# Nanobody design against a rhodanese domain-containing protein

The target is a rhodanese domain-containing protein from Actinomycetes.

Target sequence: MREVPLDALIEAHPLGATVLDVREQQEYLSGHVPGAIHIPMGEVPARLQDVPHAQPLYVICASGGRSQVSAAQLEAAGYEAVSVQEGTKGWIARGQAVVTGGSPN

Starting nanobody, numbered sequentially along the chain: EVQLLESGGGLVQPGGSLRLSCAASGRTSGIIEMAWFRQAPGKERELVSEITLSGSAFYADSVKGRFTISRDNSKNTLYLQMNSLKPEDTAVYYCNAEVYRALLLYDYWGQGTLVTVSS

Predicted starting complex, target first:
């Protein structure tokens, strides 16, 4: 299972990076990386058809723990997933914009 | 507010076991994720394990297979079963709770409980 530093997502995001947020719904609603698709970690194995394909797919959670689990599961299923270190809390701490509510954008 | 109180730390020999507890009190509605962090002397605080409301868990590689996180949502209590303890597990262990309230996320921390693994 591959990890990338948060700076890698920050640099790739304006270029159209594909992001999967695996946090709980309330966490996603409170603020998420713009464009991030939401599938809670516990639902990922049952919802693979909803997971976007990308090279790579950036998997993000709150702090970088949960995303490691989901990225490993996705790699085993044939996705090119990477886990984003520091997570959405790191994204916010670095002053990056977030979207609130249930829509990716 | 949410108050977190850890207990169960102590001195144990290598290979031994301890069970940590963290009782949440106060305005506990809205707790969604709970976690254990630890901080060894001279080191930065590190994530040990976390568990979602539905019971999905993460474990740091250094503790996989030895530690088990669980939570009892009816008692608002978080547990960490620590088996096969090593001197490297010596640290202050902190309980963390993430609370969703009024469209915002808040983090609450306990004061910590000391675990010492030494012969």

All structures and binding outcomes here are predictions from modeled complexes, not measurements.

## CDR3 and its CDR2 partners

Round 1 mutates the binder's aspartate 107 to tyrosine, and the variant is predicted to perform worse than the current lead, the starting design. Asp107 forms a salt bridge with the target's Lys89, which neutral tyrosine cannot do. The variant has no reliable pose, so blaming the lost charge is an inference.

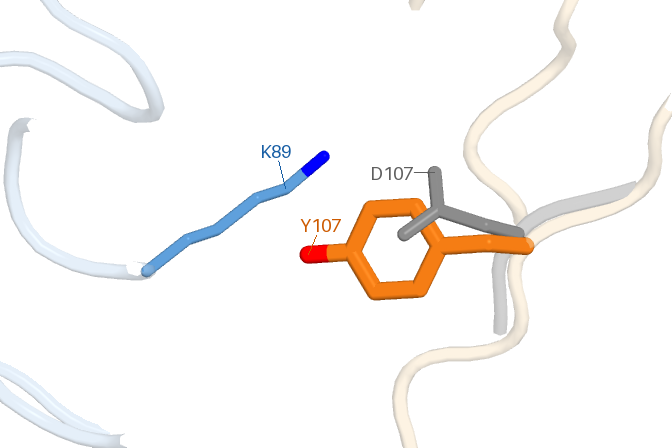
Aspartate 107 to tyrosine, overlaid on the earlier pose near Lys89, with the old side chain gray, the new one orange and target residues blue. These views use one predicted model apiece and draw its polar contacts as dashes; the text follows the consensus of the predictions, so the two can differ.

Round 2 changes tyrosine 100 to arginine, which the model says greatly weakens the interface. Tyr100 rests against the target's Gln26 and Ser30, while the variant finds no dependable placement. A flexible, charged chain probably substitutes poorly for a flat ring on this helix.

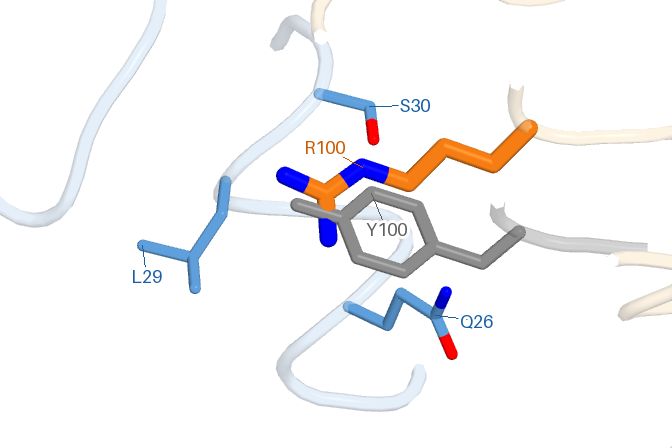
Tyrosine 100 to arginine, with target Gln26, Leu29 and Ser30.

Round 3 combines serine 56 to aspartate with tyrosine 100 to leucine. The expected effect on affinity is strongly detrimental. Ser56 only grazes the target's Met41 and Gly42, and the variant's pose is uncertain. Either the new charge near methionine or the missing ring at 100 could be responsible.

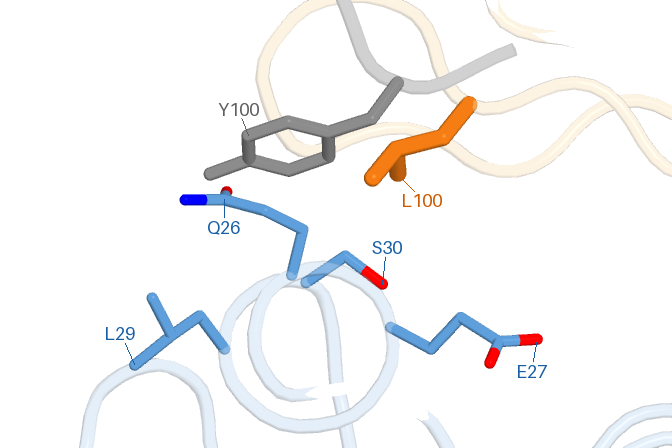
Tyrosine 100 to leucine, with target Gln26, Glu27, Leu29 and Ser30.

Round 4 applies phenylalanine 58 to leucine and tyrosine 100 to arginine, and binding is presumably much reduced. Phe58 covers the target's Gly65, Gln68 and Val69, but the variant's contacts cannot be established. Arg100 alone already carries a large penalty, so this says little about Leu58.

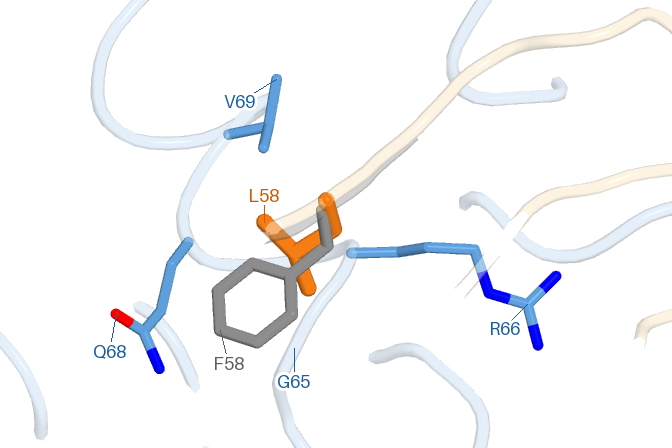
Phenylalanine 58 to leucine, overlaid on the earlier pose near target Gly65, Arg66, Gln68 and Val69.

## Around the target's Gln26 and Met41

In round 5, following isoleucine 32 to leucine, predicted affinity decreases relative to the current lead. Ile32, in CDR1, lies against the target's Gln26 and Glu27, and the leucine variant has no settled pose. The two side chains are equally large, suggesting that the branch point matters.

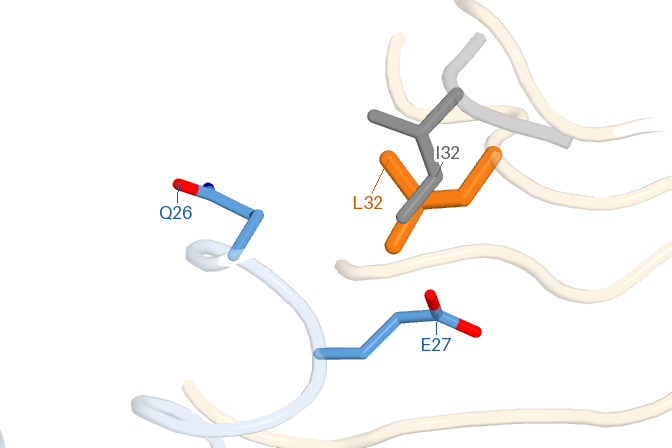
Isoleucine 32 to leucine, with target Gln26 and Glu27.

Round 6 tries isoleucine 32 to threonine, and the variant is predicted to perform far worse than the current lead. No convincing pose emerges. Threonine keeps the branch near the backbone but adds a hydroxyl, so the packing against target Gln26 and Glu27 may need a nonpolar surface.

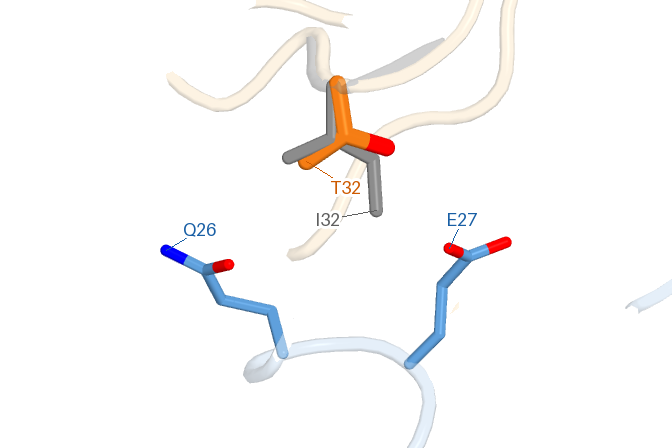
Isoleucine 32 to threonine, overlaid on the earlier pose near target Gln26 and Glu27.

Round 7 changes serine 56 to threonine, which the model says weakens the interface. Serine's light touch on the target's Met41 and Gly42 gives way to an uncertain pose. The extra methyl group may crowd this spot or alter the CDR2 turn.

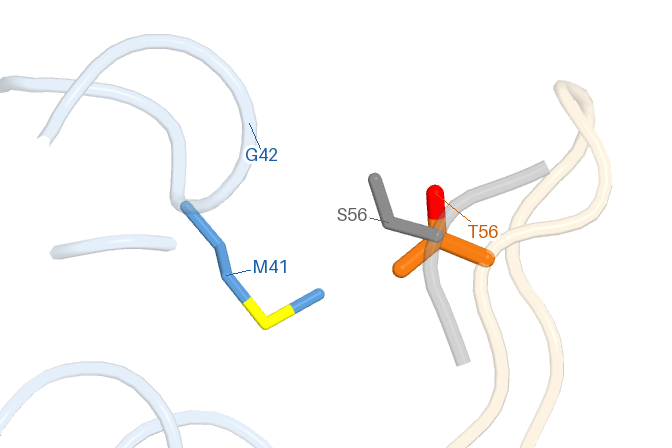
Serine 56 to threonine, with target Met41 and Gly42.

Round 8 pairs tyrosine 100 to phenylalanine with aspartate 107 to glutamate. The expected effect on affinity is detrimental. Ring and charge both survive, yet the variant cannot be placed reliably. The lost hydroxyl near target Gln26 and Ser30 may matter, or the longer acid facing Lys89, or both.

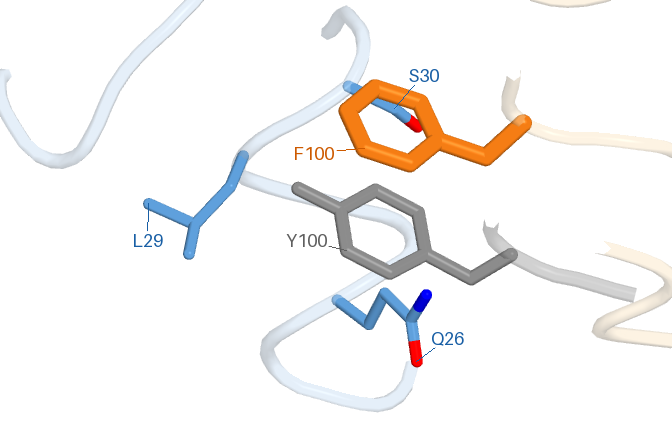
Tyrosine 100 to phenylalanine, with target Gln26, Leu29 and Ser30.

Round 9 applies isoleucine 32 to phenylalanine, and binding is presumably much reduced. Again the pose is unresolved. The ring is likely too bulky for the space beside target Gln26 and Glu27, which seems to favor a compact, nonpolar side chain branched near the backbone.

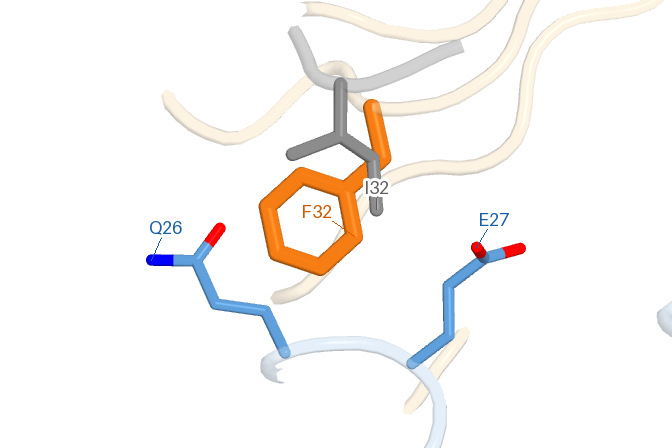
Isoleucine 32 to phenylalanine, with target Gln26 and Glu27.

In round 10, following serine 56 to valine, predicted affinity decreases. Valine packs against the target's Met41, which serine only brushes, but binder Ile32 loses target Gln26 and binder Thr52 loses target Glu24. As threonine also hints, branching here may shift the binder at a net cost. The starting design remains the current lead.

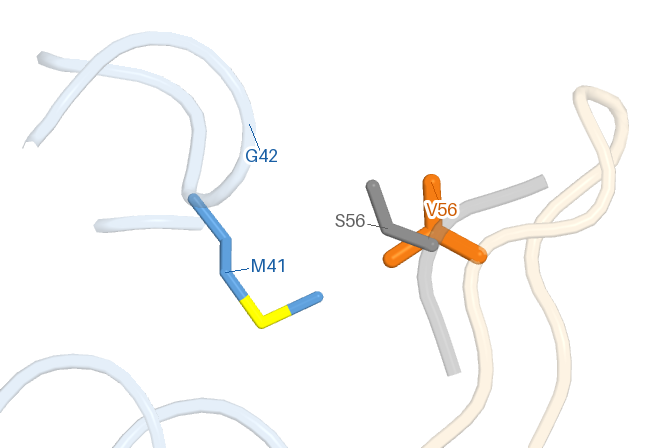
Serine 56 to valine, with target Met41 and Gly42.

## CDR2 and neighboring loops

Round 11 mutates alanine 57 to phenylalanine. The variant is predicted to perform far better and becomes the current lead. Like alanine, the ring hardly reaches the target's Met41 and Val69. Elsewhere, binder Thr52 and Ser54 gain hydrogen bonds to target Glu24, and binder Ser56 settles against Met41.

Meanwhile, binder Glu33 loses both its salt bridge to target Arg66 and its unfavorable closeness to Glu27, and binder Leu105 leaves target Ser30. The benefit looks indirect, perhaps a reseating of CDR2.

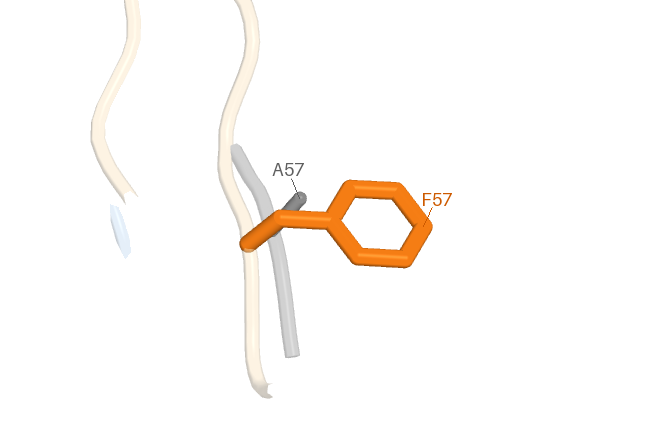
Alanine 57 to phenylalanine, with no target residue close enough to draw.

Round 12 combines phenylalanine 58 to asparagine with leucine 105 to alanine, which the model says greatly weakens the interface. In the current lead, Phe58 lies on the target's Gly65 and Gln68, and Leu105 on its Glu27. The variant has no trustworthy pose. Both mutations remove nonpolar surface, and their effects cannot be separated.

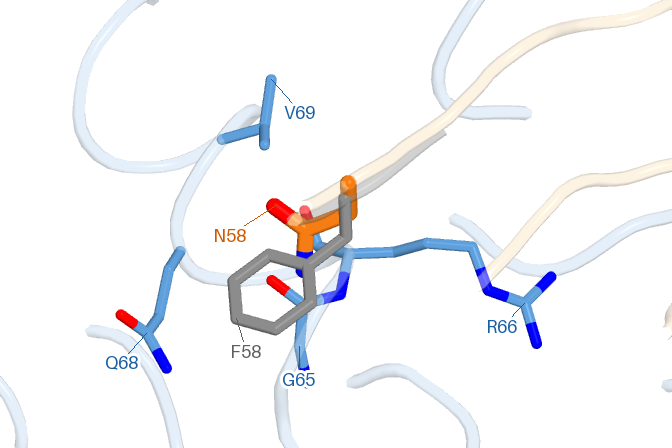
Phenylalanine 58 to asparagine, overlaid on the earlier pose near target Gly65, Arg66, Gln68 and Val69.

Round 13 pairs isoleucine 32 to valine with leucine 53 to tyrosine. The expected effect on affinity is beneficial, and both join Phe57 in the current lead. Valine, still nonpolar and branched like isoleucine, keeps the contact with target Gln26 but drops Glu27. Neither residue at 53 holds a consistent target contact in this comparison. The contacts do not explain the gain, and neither mutation can claim it alone.

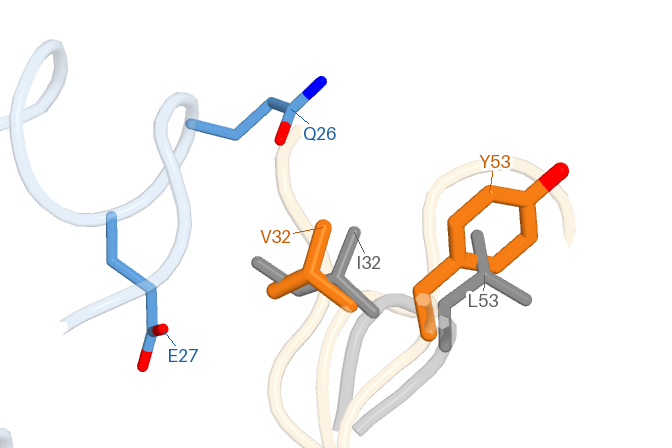
Isoleucine 32 to valine and leucine 53 to tyrosine, with target Gln26 and Glu27.

## The charged patches and the CDR2 flank

Round 14 applies aspartate 107 to serine, and binding is presumably much reduced. The salt bridge with the target's Lys89 dwindles to a faint touch. Binder Glu98 no longer sits near the like-charged target Glu27, but that relief apparently cannot compensate. Together with round 1, this points to a need for negative charge at 107.

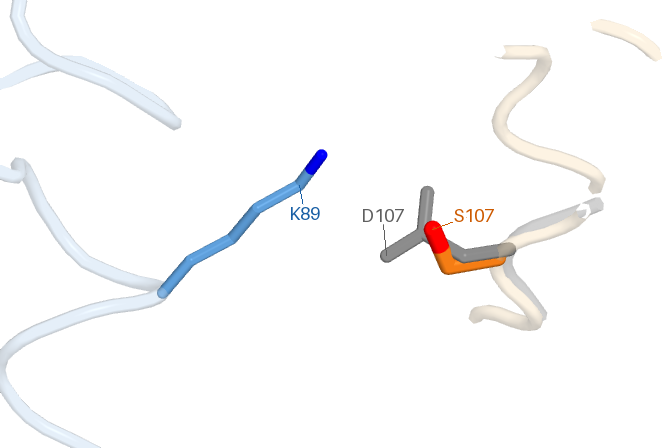
Aspartate 107 to serine, with target Lys89.

In round 15, following serine 54 to arginine, predicted affinity increases, and the variant becomes the current lead. Serine hydrogen-bonds to the target's Glu24, whereas arginine packs against it and forms salt bridges with both Glu24 and Glu43. Its length and positive charge plausibly suit this acidic patch.

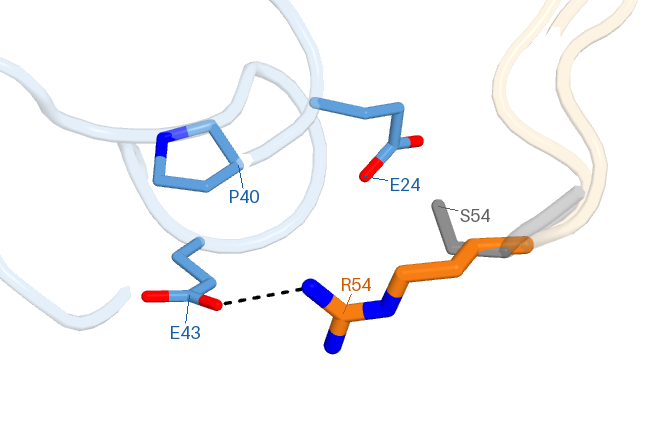
Serine 54 to arginine, with target Glu24, Pro40 and Glu43.

Round 16 changes glutamate 98 to leucine, and the variant is predicted to perform far worse than the current lead. Glu98 packs against the target's Glu27 and Lys89, facing a like charge in the former and forming a salt bridge with the latter. Leucine can do neither and yields no reliable pose, suggesting that the bridge outweighs the repulsion.

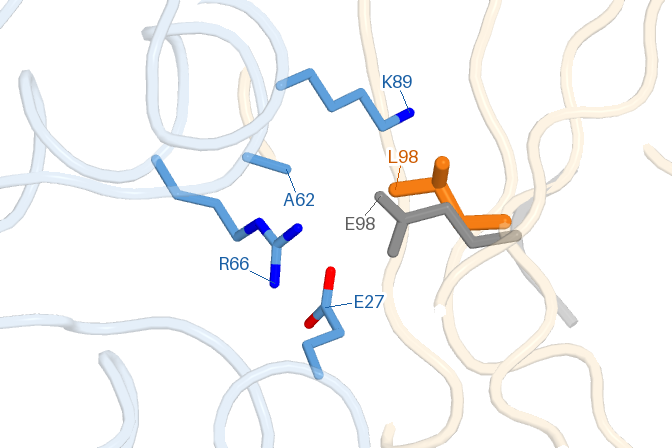
Glutamate 98 to leucine, overlaid on the earlier pose near target Glu27, Ala62, Arg66 and Lys89.

Round 17 mutates phenylalanine 57 to leucine, which the model says leaves the interface about as strong. Both residues only skim the target's Met41 and Val69, so nonpolar bulk beyond alanine may matter more than an aromatic ring. The current lead keeps Phe57.

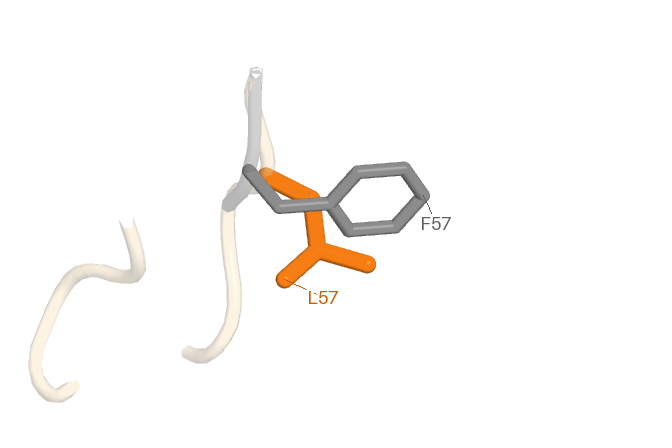
Phenylalanine 57 to leucine, with no target residue close enough to draw.

## What this target favors

The best design is the round 15 lead, carrying Val32, Tyr53, Arg54 and Phe57. It is predicted to bind far better than the start, with a confidently modeled interface.

Final sequence: EVQLLESGGGLVQPGGSLRLSCAASGRTSGIVEMAWFRQAPGKERELVSEITYRGSFFYADSVKGRFTISRDNSKNTLYLQMNSLKPEDTAVYYCNAEVYRALLLYDYWGQGTLVTVSS

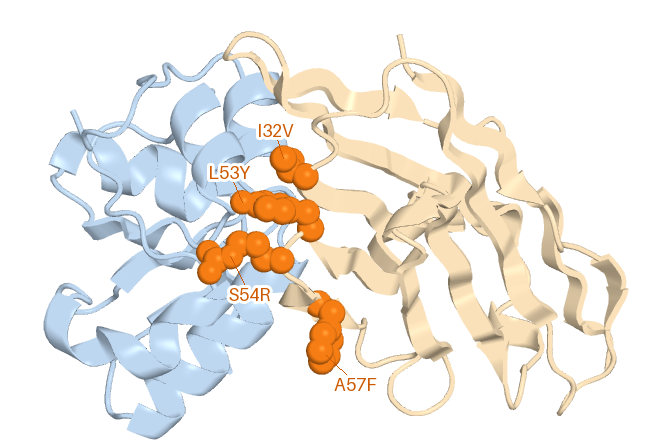
The final complex, with the target pale blue, the binder pale orange and side chains that differ from the start as orange spheres.

The predictions favor complementary charges at separate patches: binder Glu98 and Asp107 for target Lys89, and binder Arg54 for target Glu24 and Glu43. In the final model, binder Glu50 also forms a salt bridge and a backbone hydrogen bond with target Arg66, and binder Thr52 hydrogen-bonds to Glu24, though neither is tested by mutation.

Along the target helix bearing Gln26, Glu27 and Ser30, they favor tyrosine at binder position 100 and isoleucine or valine at 32. In the final complex, Val32 reaches target Glu27 as well as Gln26, while binder Tyr53 packs against Glu24 and Gln26 and hydrogen-bonds to the latter. Binder Phe58 and Leu105 supply further packing, but are only ever changed alongside other residues.

Near target Met41, the predictions favor a small serine at binder position 56 and a bulky nonpolar residue at 57, even though the latter makes little direct contact. They disfavor neutralizing 98 or 107, arginine at 100, branching at 56, and leucine, threonine or phenylalanine at 32.